The surface we are covering belongs to a helix-turn-helix domain protein from Acetatifactor muris. It is mostly helical: a hydrophobic patch of leucine, isoleucine and aromatic side chains, with charged residues alongside.

Here is the target sequence: MYLAQNLKYLREKNGETQKDIANMLFVTEMTISRYEKGECEPNLQKVVDLAFHFQITVDELIAKPIRPVQPLYIRNVRFLQTKYEISDKELALLMGLTMSQWKQCVRFGLELPIGPAERHKIADFFGLKPGELEMRDLSKEGV

And here is our starting design, a 64-residue minibinder: GFPPHAIRHPGASPAEERELLEVMRSILLKIIRQLEREGSPEAREIAARVRRNPRDVLEAMAAQ

Structure prediction before any mutation:
């Protein structure tokens, strides 16, 4: 059962507090904290309500860990990071992101908050054509 | 000195720009080192050109 970790993941991805979820389910914040620690389980109706709130099936909420689908741009930048032994700090600074912004985008599979012009300049820095970071999987092309 | 930066961030201070330049230089050297490790004639030639004229490569990267 993966409800505890999936609830925490989905709540944080949406930027919601434990209080927000508690209000929706008519329980206390302490109860939500216990759900997220696996110390108790919501009843079936609350599980259905959570699945509806997060717009997923009950099966998706409980049967396996939720994993982000990483944007191709992030996967490519991380491939280059590994290939050239670039630190997280160096990478974030190169892209004009704080460490917090970078780590949150990776954790939740979010689009980076950088514009197309900046993305093209980053591609050029690595000797790539415009759009290659967005459209080509560099790990499979031997870059 | 190096040419104007290709990667700029709105509102960046002079200190932030210097830090970005140092990061770009650090990453460029890491790229060169990896090219040298790969050992192909093409990769070694590119690395040698960059080591001779790092200003030209950074200028090309910055001129976008």
């Amino acid at each position: 059962m993966y409800l505890a970790q999936n609830l925490k993941y989905l709540r944080e991805k949406n930027g919601e507090t434990q209080k927000d979820i508690a209000n929706m389910l008519f329980v206390t914040e302490m109860t939500i904290s216990r759900y997220e620690k696996g110390e108790c389980e919501p009843n079936l109706q609350k599980v259905v309500d959570l699945a509806f709130h997060f717009q997923i099936t009950v099966d998706e909420l409980i049967a396996k860990p939720i994993r982000p689908v990483q944007p191709l741009y992030i996967r490519n930048v991380r491939f280059l990071q590994t290939k050239y032994e670039i630190s997280d700090k160096e990478l974030a600074l190169l892209m004009g992101l704080t460490m917090s912004q970078w780590k949150q985008c990776v954790r939740f599979g979010l689009e980076l908050p950088i514009g197309p012009a900046e993305r093209h300049k980053i591609a050029d820095f690595f000797g790539l054509k415009p759009g290659e970071l967005e459209m080509r999987d560099l790990s499979k092309e031997g870059v | 000195g190096f040419p104007p930066h290709a990667i700029r961030h709105p509102g960046a201070s002079p200190a932030e720009e210097r830090e970005l330049l140092e990061v770009m230089r650090s990453i460029l050297l890491k790229i060169i080192r990896q090219l040298e490790r790969e050992g192909s004639p093409e990769a070694r030639e590119i690395a040698a050109r960059v080591r001779r004229n790092p200003r030209d490569v950074l200028e090309a990267m910055a001129a976008q």

The binder lays its first helix across the target's Tyr84, Glu90, Leu93, Leu94 and Phe125, while its N-terminal loop reaches the target's Lys121. Every structure and outcome here reflects how a computer model sees the interface, and none comes from an experiment. Each candidate is made from, and compared with, the best so far, which we will call the working design.

We begin with I31E. The binder's Ile31, in the first helix, rests against the target's Tyr84 and Phe126. The calculation strongly disfavors this candidate and cannot place it on the target with confidence. Burying a carboxylate among aromatic rings probably costs too much in lost hydration.

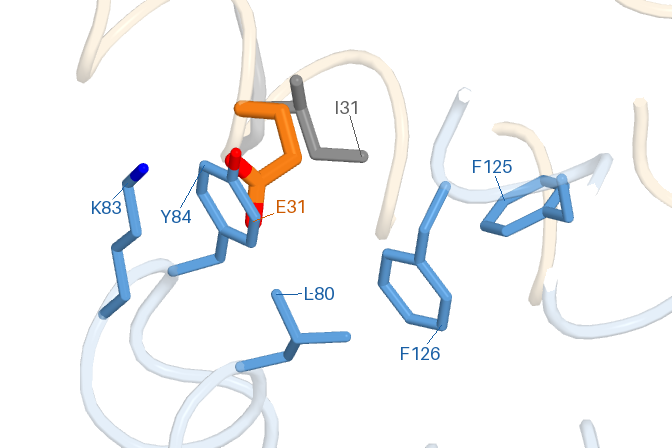
I31E laid onto the earlier pose near target Tyr84, Phe125 and Phe126, with the old side chain gray, the new one orange and target residues blue. Each close-up shows one of several predicted models, with close polar atoms joined by dashes; the text goes by what most predictions agree on, which may be fewer bonds.

A6L changes the binder's loop, where the backbone of Ala6 hydrogen-bonds to target Lys121. It ranks higher and becomes the working design. Leu6 itself finds no lasting partner, but binder Pro4 now meets target Phe125, and binder His5 hydrogen-bonds to target Asp124. The benefit may be indirect, through the way the loop sits.

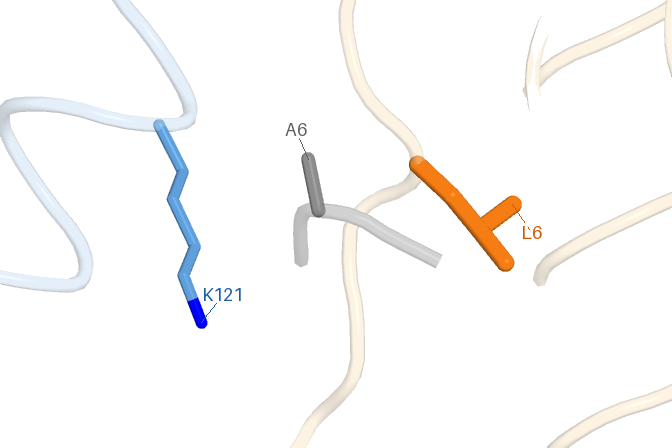
A6L beside target Lys121.

L20A shortens a first-helix leucine that only grazes the target's Leu93 and Leu94. The mutation is predicted to be highly deleterious. Ala20 has no persistent contact, the binder shifts, and the new Pro4 and His5 interactions disappear. Leu20 seems to support the arrangement more than its light contact suggests.

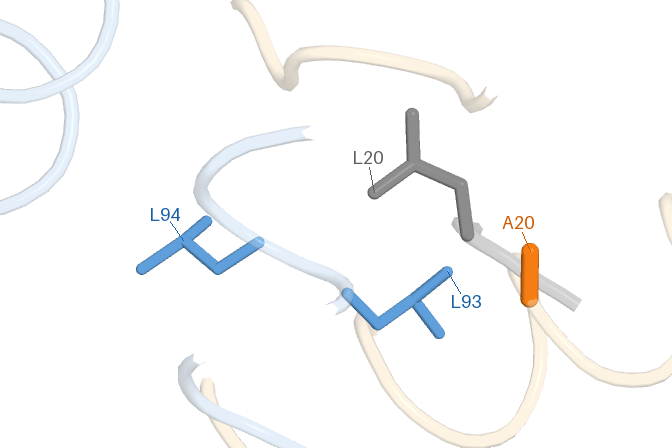
L20A with target Leu93 and Leu94.

With P4K, we replace the loop proline that lies against target Phe125. The prediction is neutral, and Pro4 stays. The backbone of Lys4 hydrogen-bonds to target Asp124, while binder Pro3 takes over at Phe125, so one proline apparently covers for the other.

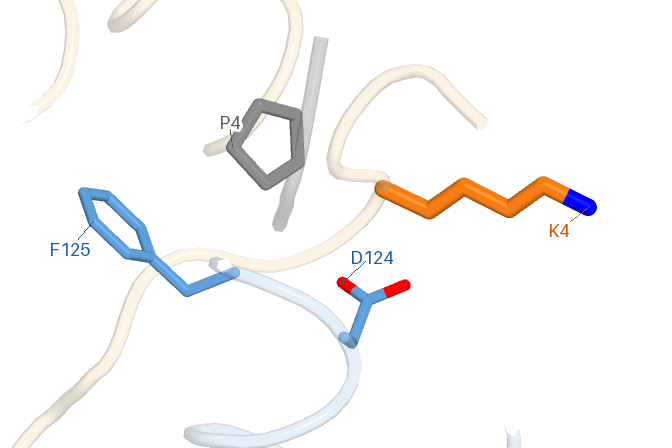
P4K near target Asp124 and Phe125.

Now take M24Q, at a first-helix methionine that also touches target Phe125. The calculation favors it, and we carry it forward. Gln24 lies against the same ring, so the contacts do not explain the gain. Perhaps glutamine offers similar reach with a tip better suited to partial exposure to water.

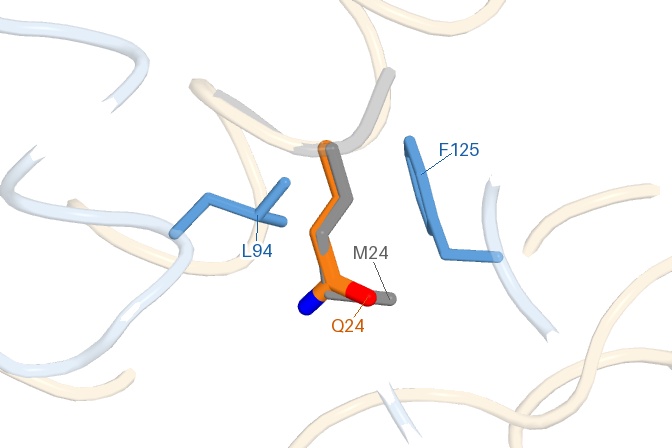
M24Q with target Leu94 and Phe125.

E19P and L20F come as a pair. Binder Glu19 leans on target Leu93, and binder Leu20 brushes Leu93 and Leu94. This candidate ranks lower. Phe20 reaches Leu94, but Pro19 loses touch with the target, and binder His9 gives up its hydrogen bonds to the target backbone at Leu93, Leu94 and Gly96. Proline could disturb the helix, or the larger ring could displace the loop.

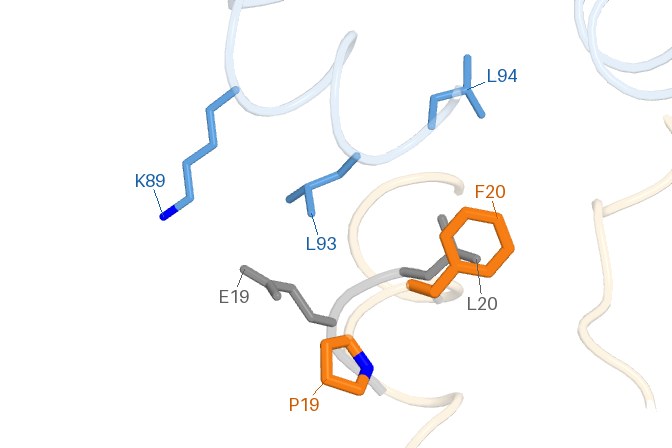
E19P and L20F near target Lys89, Leu93 and Leu94.

P10E alters a loop proline at the very edge of contact with target Glu118. The ranking hardly moves, and we keep the proline. Glu10 has no regular partner on the target, suggesting that this position adds little to the interface.

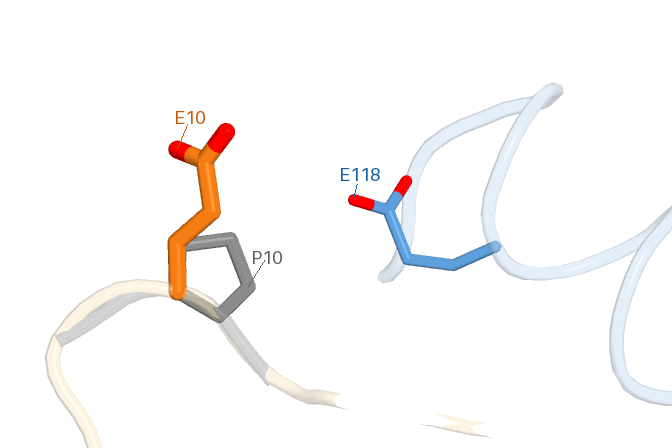
P10E beside target Glu118.

Farther along the first helix, Q34R replaces a glutamine lying against the target's Lys83 and Tyr84. It is predicted to be neutral and is not adopted. Arg34 keeps the tyrosine contact and hydrogen-bonds to the backbone of Lys83, a bond that may only replace what water already supplies.

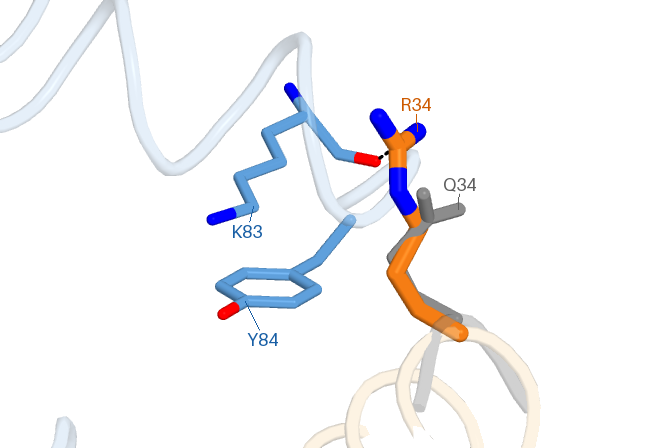
Q34R with target Lys83 and Tyr84.

I46Q takes us to the binder's second helix, where Ile46 has no sustained contact with the target. The calculation is indifferent, so Ile46 remains. Gln46 makes no such contact either. Elsewhere, binder Gly1 and Phe2 engage the target around Phe126 and Gly127, while binder Pro4 leaves target Asp124 and binder Met61 leaves target Phe125. These changes may cancel.

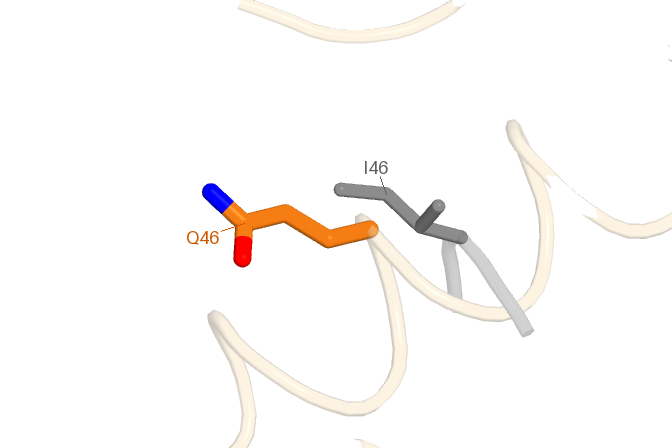
I46Q, with the old binder laid onto the new pose and no target residue close enough to draw.

Consider Q24L together with L28E. Binder Gln24 sits against target Phe125, which binder Leu28 just skims. The pair ranks far lower. Leu24 contacts target Leu94 and Phe125, and Glu28 still skims the ring, but the binder moves. Its Leu20 meets target Leu93 and its Glu38 forms a salt bridge with target Lys83, while Pro4 loses its contacts and His5 its backbone hydrogen bond. A charge beside Phe125 is a plausible cause, though neither mutation is isolated.

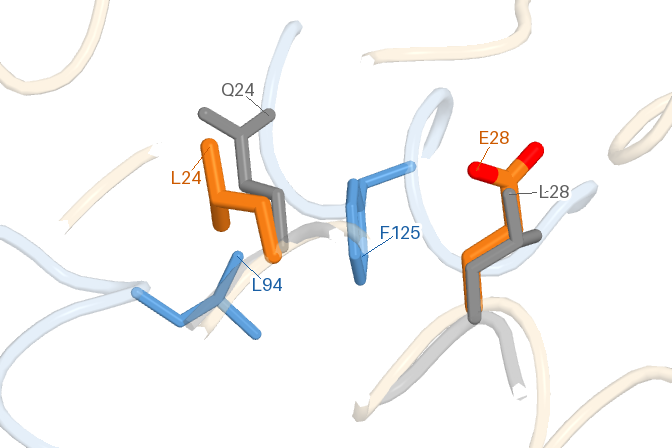
Q24L and L28E near target Leu94 and Phe125.

K30R exchanges one positive side chain for another. Binder Lys30 hydrogen-bonds to the backbone of target Glu85 and forms a salt bridge with target Glu90. This candidate ranks about level, and lysine stays. Arg30 preserves both interactions, which probably accounts for the tie, although binder Ile7, Val23 and Ser26 each lose some contact.

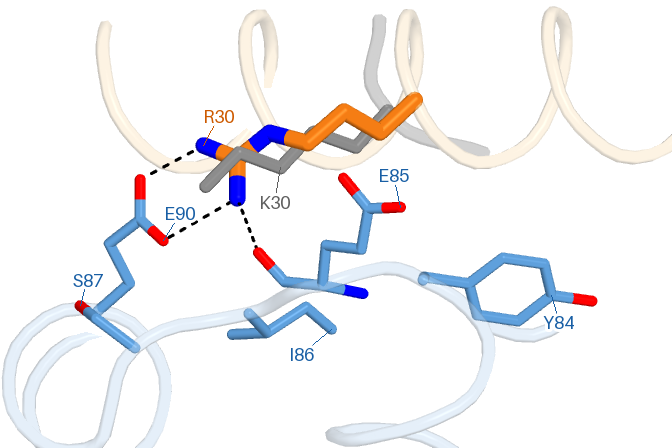
K30R among target Tyr84, Glu85, Ile86, Ser87 and Glu90.

Q24K with K30Q changes both the binder's glutamine on target Phe125 and its lysine linking target Glu85 and Glu90. The combination is heavily disfavored by the calculation, with no reliable placement from which to read contacts. Glutamine cannot form the salt bridge, and Lys24 would bring charge to the hydrophobic patch. Either could be responsible.

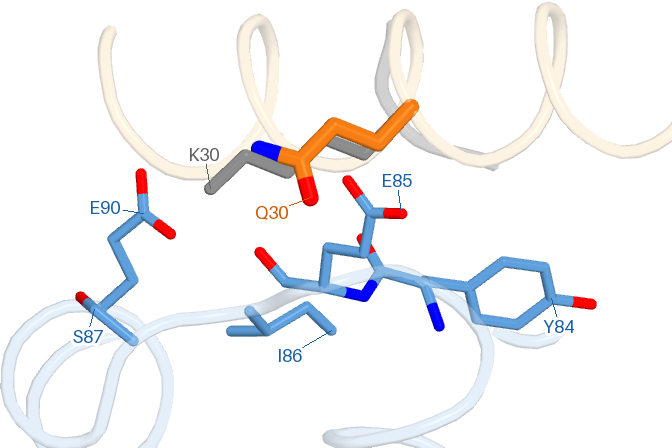
K30Q near target Glu85 and Glu90 and their neighbors.

Q24F puts an aromatic ring where binder Gln24 meets target Phe125. It is predicted to be strongly deleterious. Phe24 touches target Leu94 and Phe125, and binder Ile31 also reaches Phe125, but binder Pro4 comes away from target Asp124. Those contacts hardly explain so large a drop. Since methionine is tolerated and glutamine preferred, the ring may be too bulky or rigid.

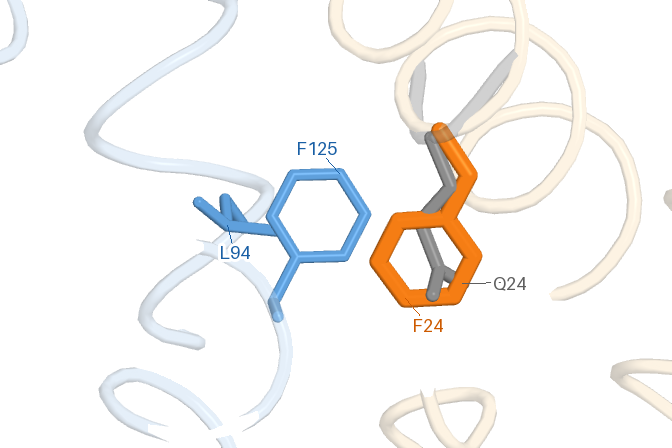
Q24F with target Leu94 and Phe125.

Next we have I31L and D56E. Binder Ile31 contacts target Tyr84 and Phe126, whereas Asp56, in the binder's third helix, has no consistent target partner. Together they are predicted to be beneficial, and both join the working design. Leu31 keeps the old contacts and adds target Phe125, while Glu56 stays off the interface. Leucine's branching may fit the aromatic cluster better, but we cannot assign the credit to either mutation alone.

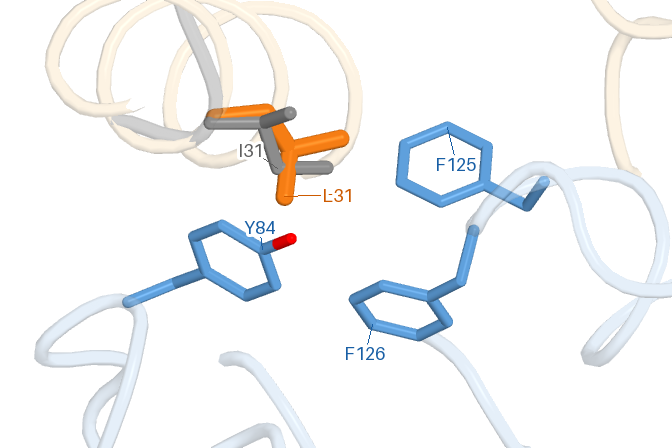
I31L among target Tyr84, Phe125 and Phe126.

L20F now appears on its own, at the binder leucine that lightly touches target Leu93 and Leu94. It ranks much lower. Phe20 makes fuller contact with both, so lost packing is no explanation. With alanine also disfavored, the position seems to need something of leucine's size and shape.

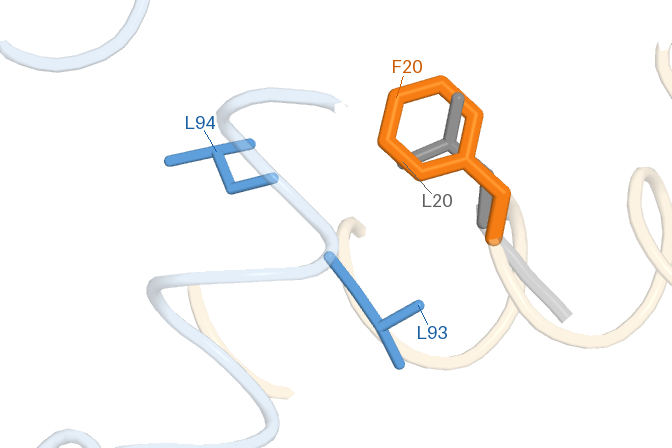
L20F beside target Leu93 and Leu94.

I7V is paired with K30R. The loop's Ile7 nestles among target Leu94, Lys121, Ile122 and Phe125, and binder Lys30 links target Glu85 and Glu90. The calculation disfavors this candidate. Val7 retains only Leu94 and Phe125, while Arg30 keeps the polar links and adds target Tyr84. Binder Ser26 and Ile27 lose touch with Glu90, and Ile27 with Leu94 too. Because K30R was neutral in an earlier design, the shorter valine is the likelier cause, though the mutations may interact.

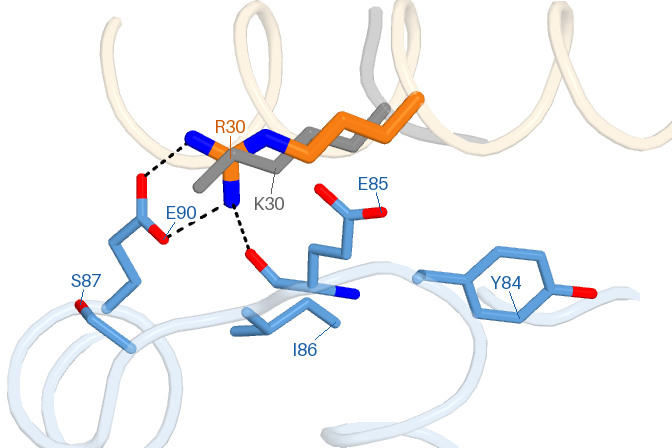
K30R with target Tyr84, Glu85 and Glu90.

H9E and V23I involve the loop and the first helix. Binder His9 hydrogen-bonds to the target backbone at Leu93, Leu94 and Gly96, and binder Val23 rests on target Glu90 and Leu93. The pair is predicted to be severely deleterious, and its position on the target is uncertain. Glutamate cannot donate hydrogen bonds to backbone carbonyls as histidine can, which may matter, but crowding by Ile23 is also possible.

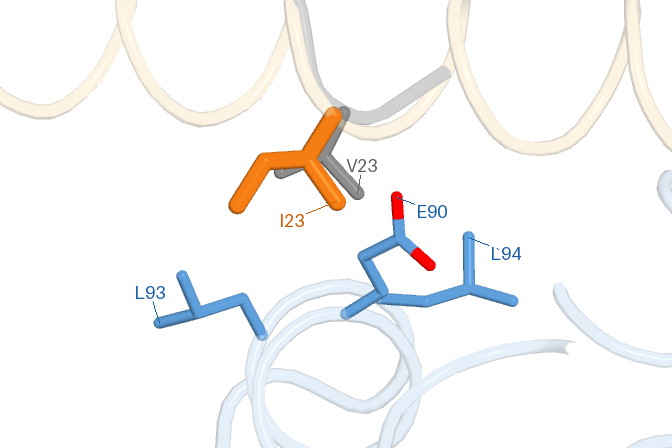
V23I near target Glu90, Leu93 and Leu94.

The best design overall therefore carries A6L, M24Q, I31L and D56E. It ranks far higher than the start, and its interface is predicted with confidence.

Its sequence is: GFPPHLIRHPGASPAEERELLEVQRSILLKLIRQLEREGSPEAREIAARVRRNPREVLEAMAAQ

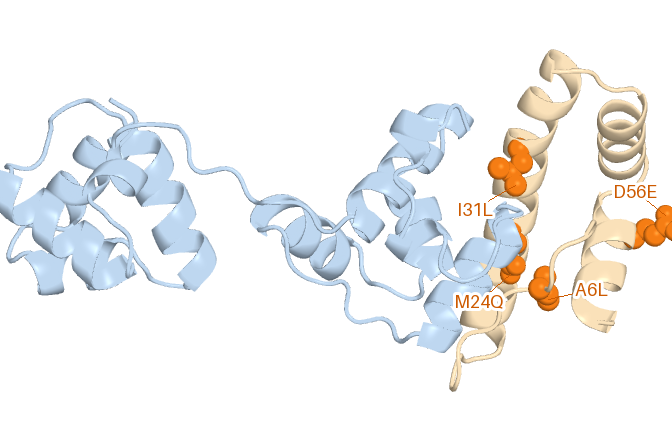
The final complex, with the target pale blue, the binder pale orange and the side chains that differ from the start as orange spheres.

So what does this target want? The predictions favor a helix that presents aliphatic side chains to the hydrophobic patch: binder Val23 against target Leu93, Ile27 against target Ile86, Leu94 and Phe125, and Leu31 against target Tyr84, Phe125 and Phe126. Beside these, they prefer leucine at binder position 20 and glutamine at 24. Along the acidic edge, they favor a positive residue at 30, either lysine or arginine, to meet target Glu90. In the final model, binder Ser26 also bonds to Glu90, and binder Arg33 pairs with target Glu85.

The favored designs also keep the binder's loop engaged, with Pro4 and His5 at target Asp124 and Phe125, a full-length isoleucine at 7, and a hydrogen-bonding histidine at 9. The predictions argue against a negative charge at binder position 31, phenylalanine at 20 or 24, and alanine at 20. Less certainly, since the evidence comes from paired mutations, they discourage adding charge at 9, 24 or 28, or removing it at 30.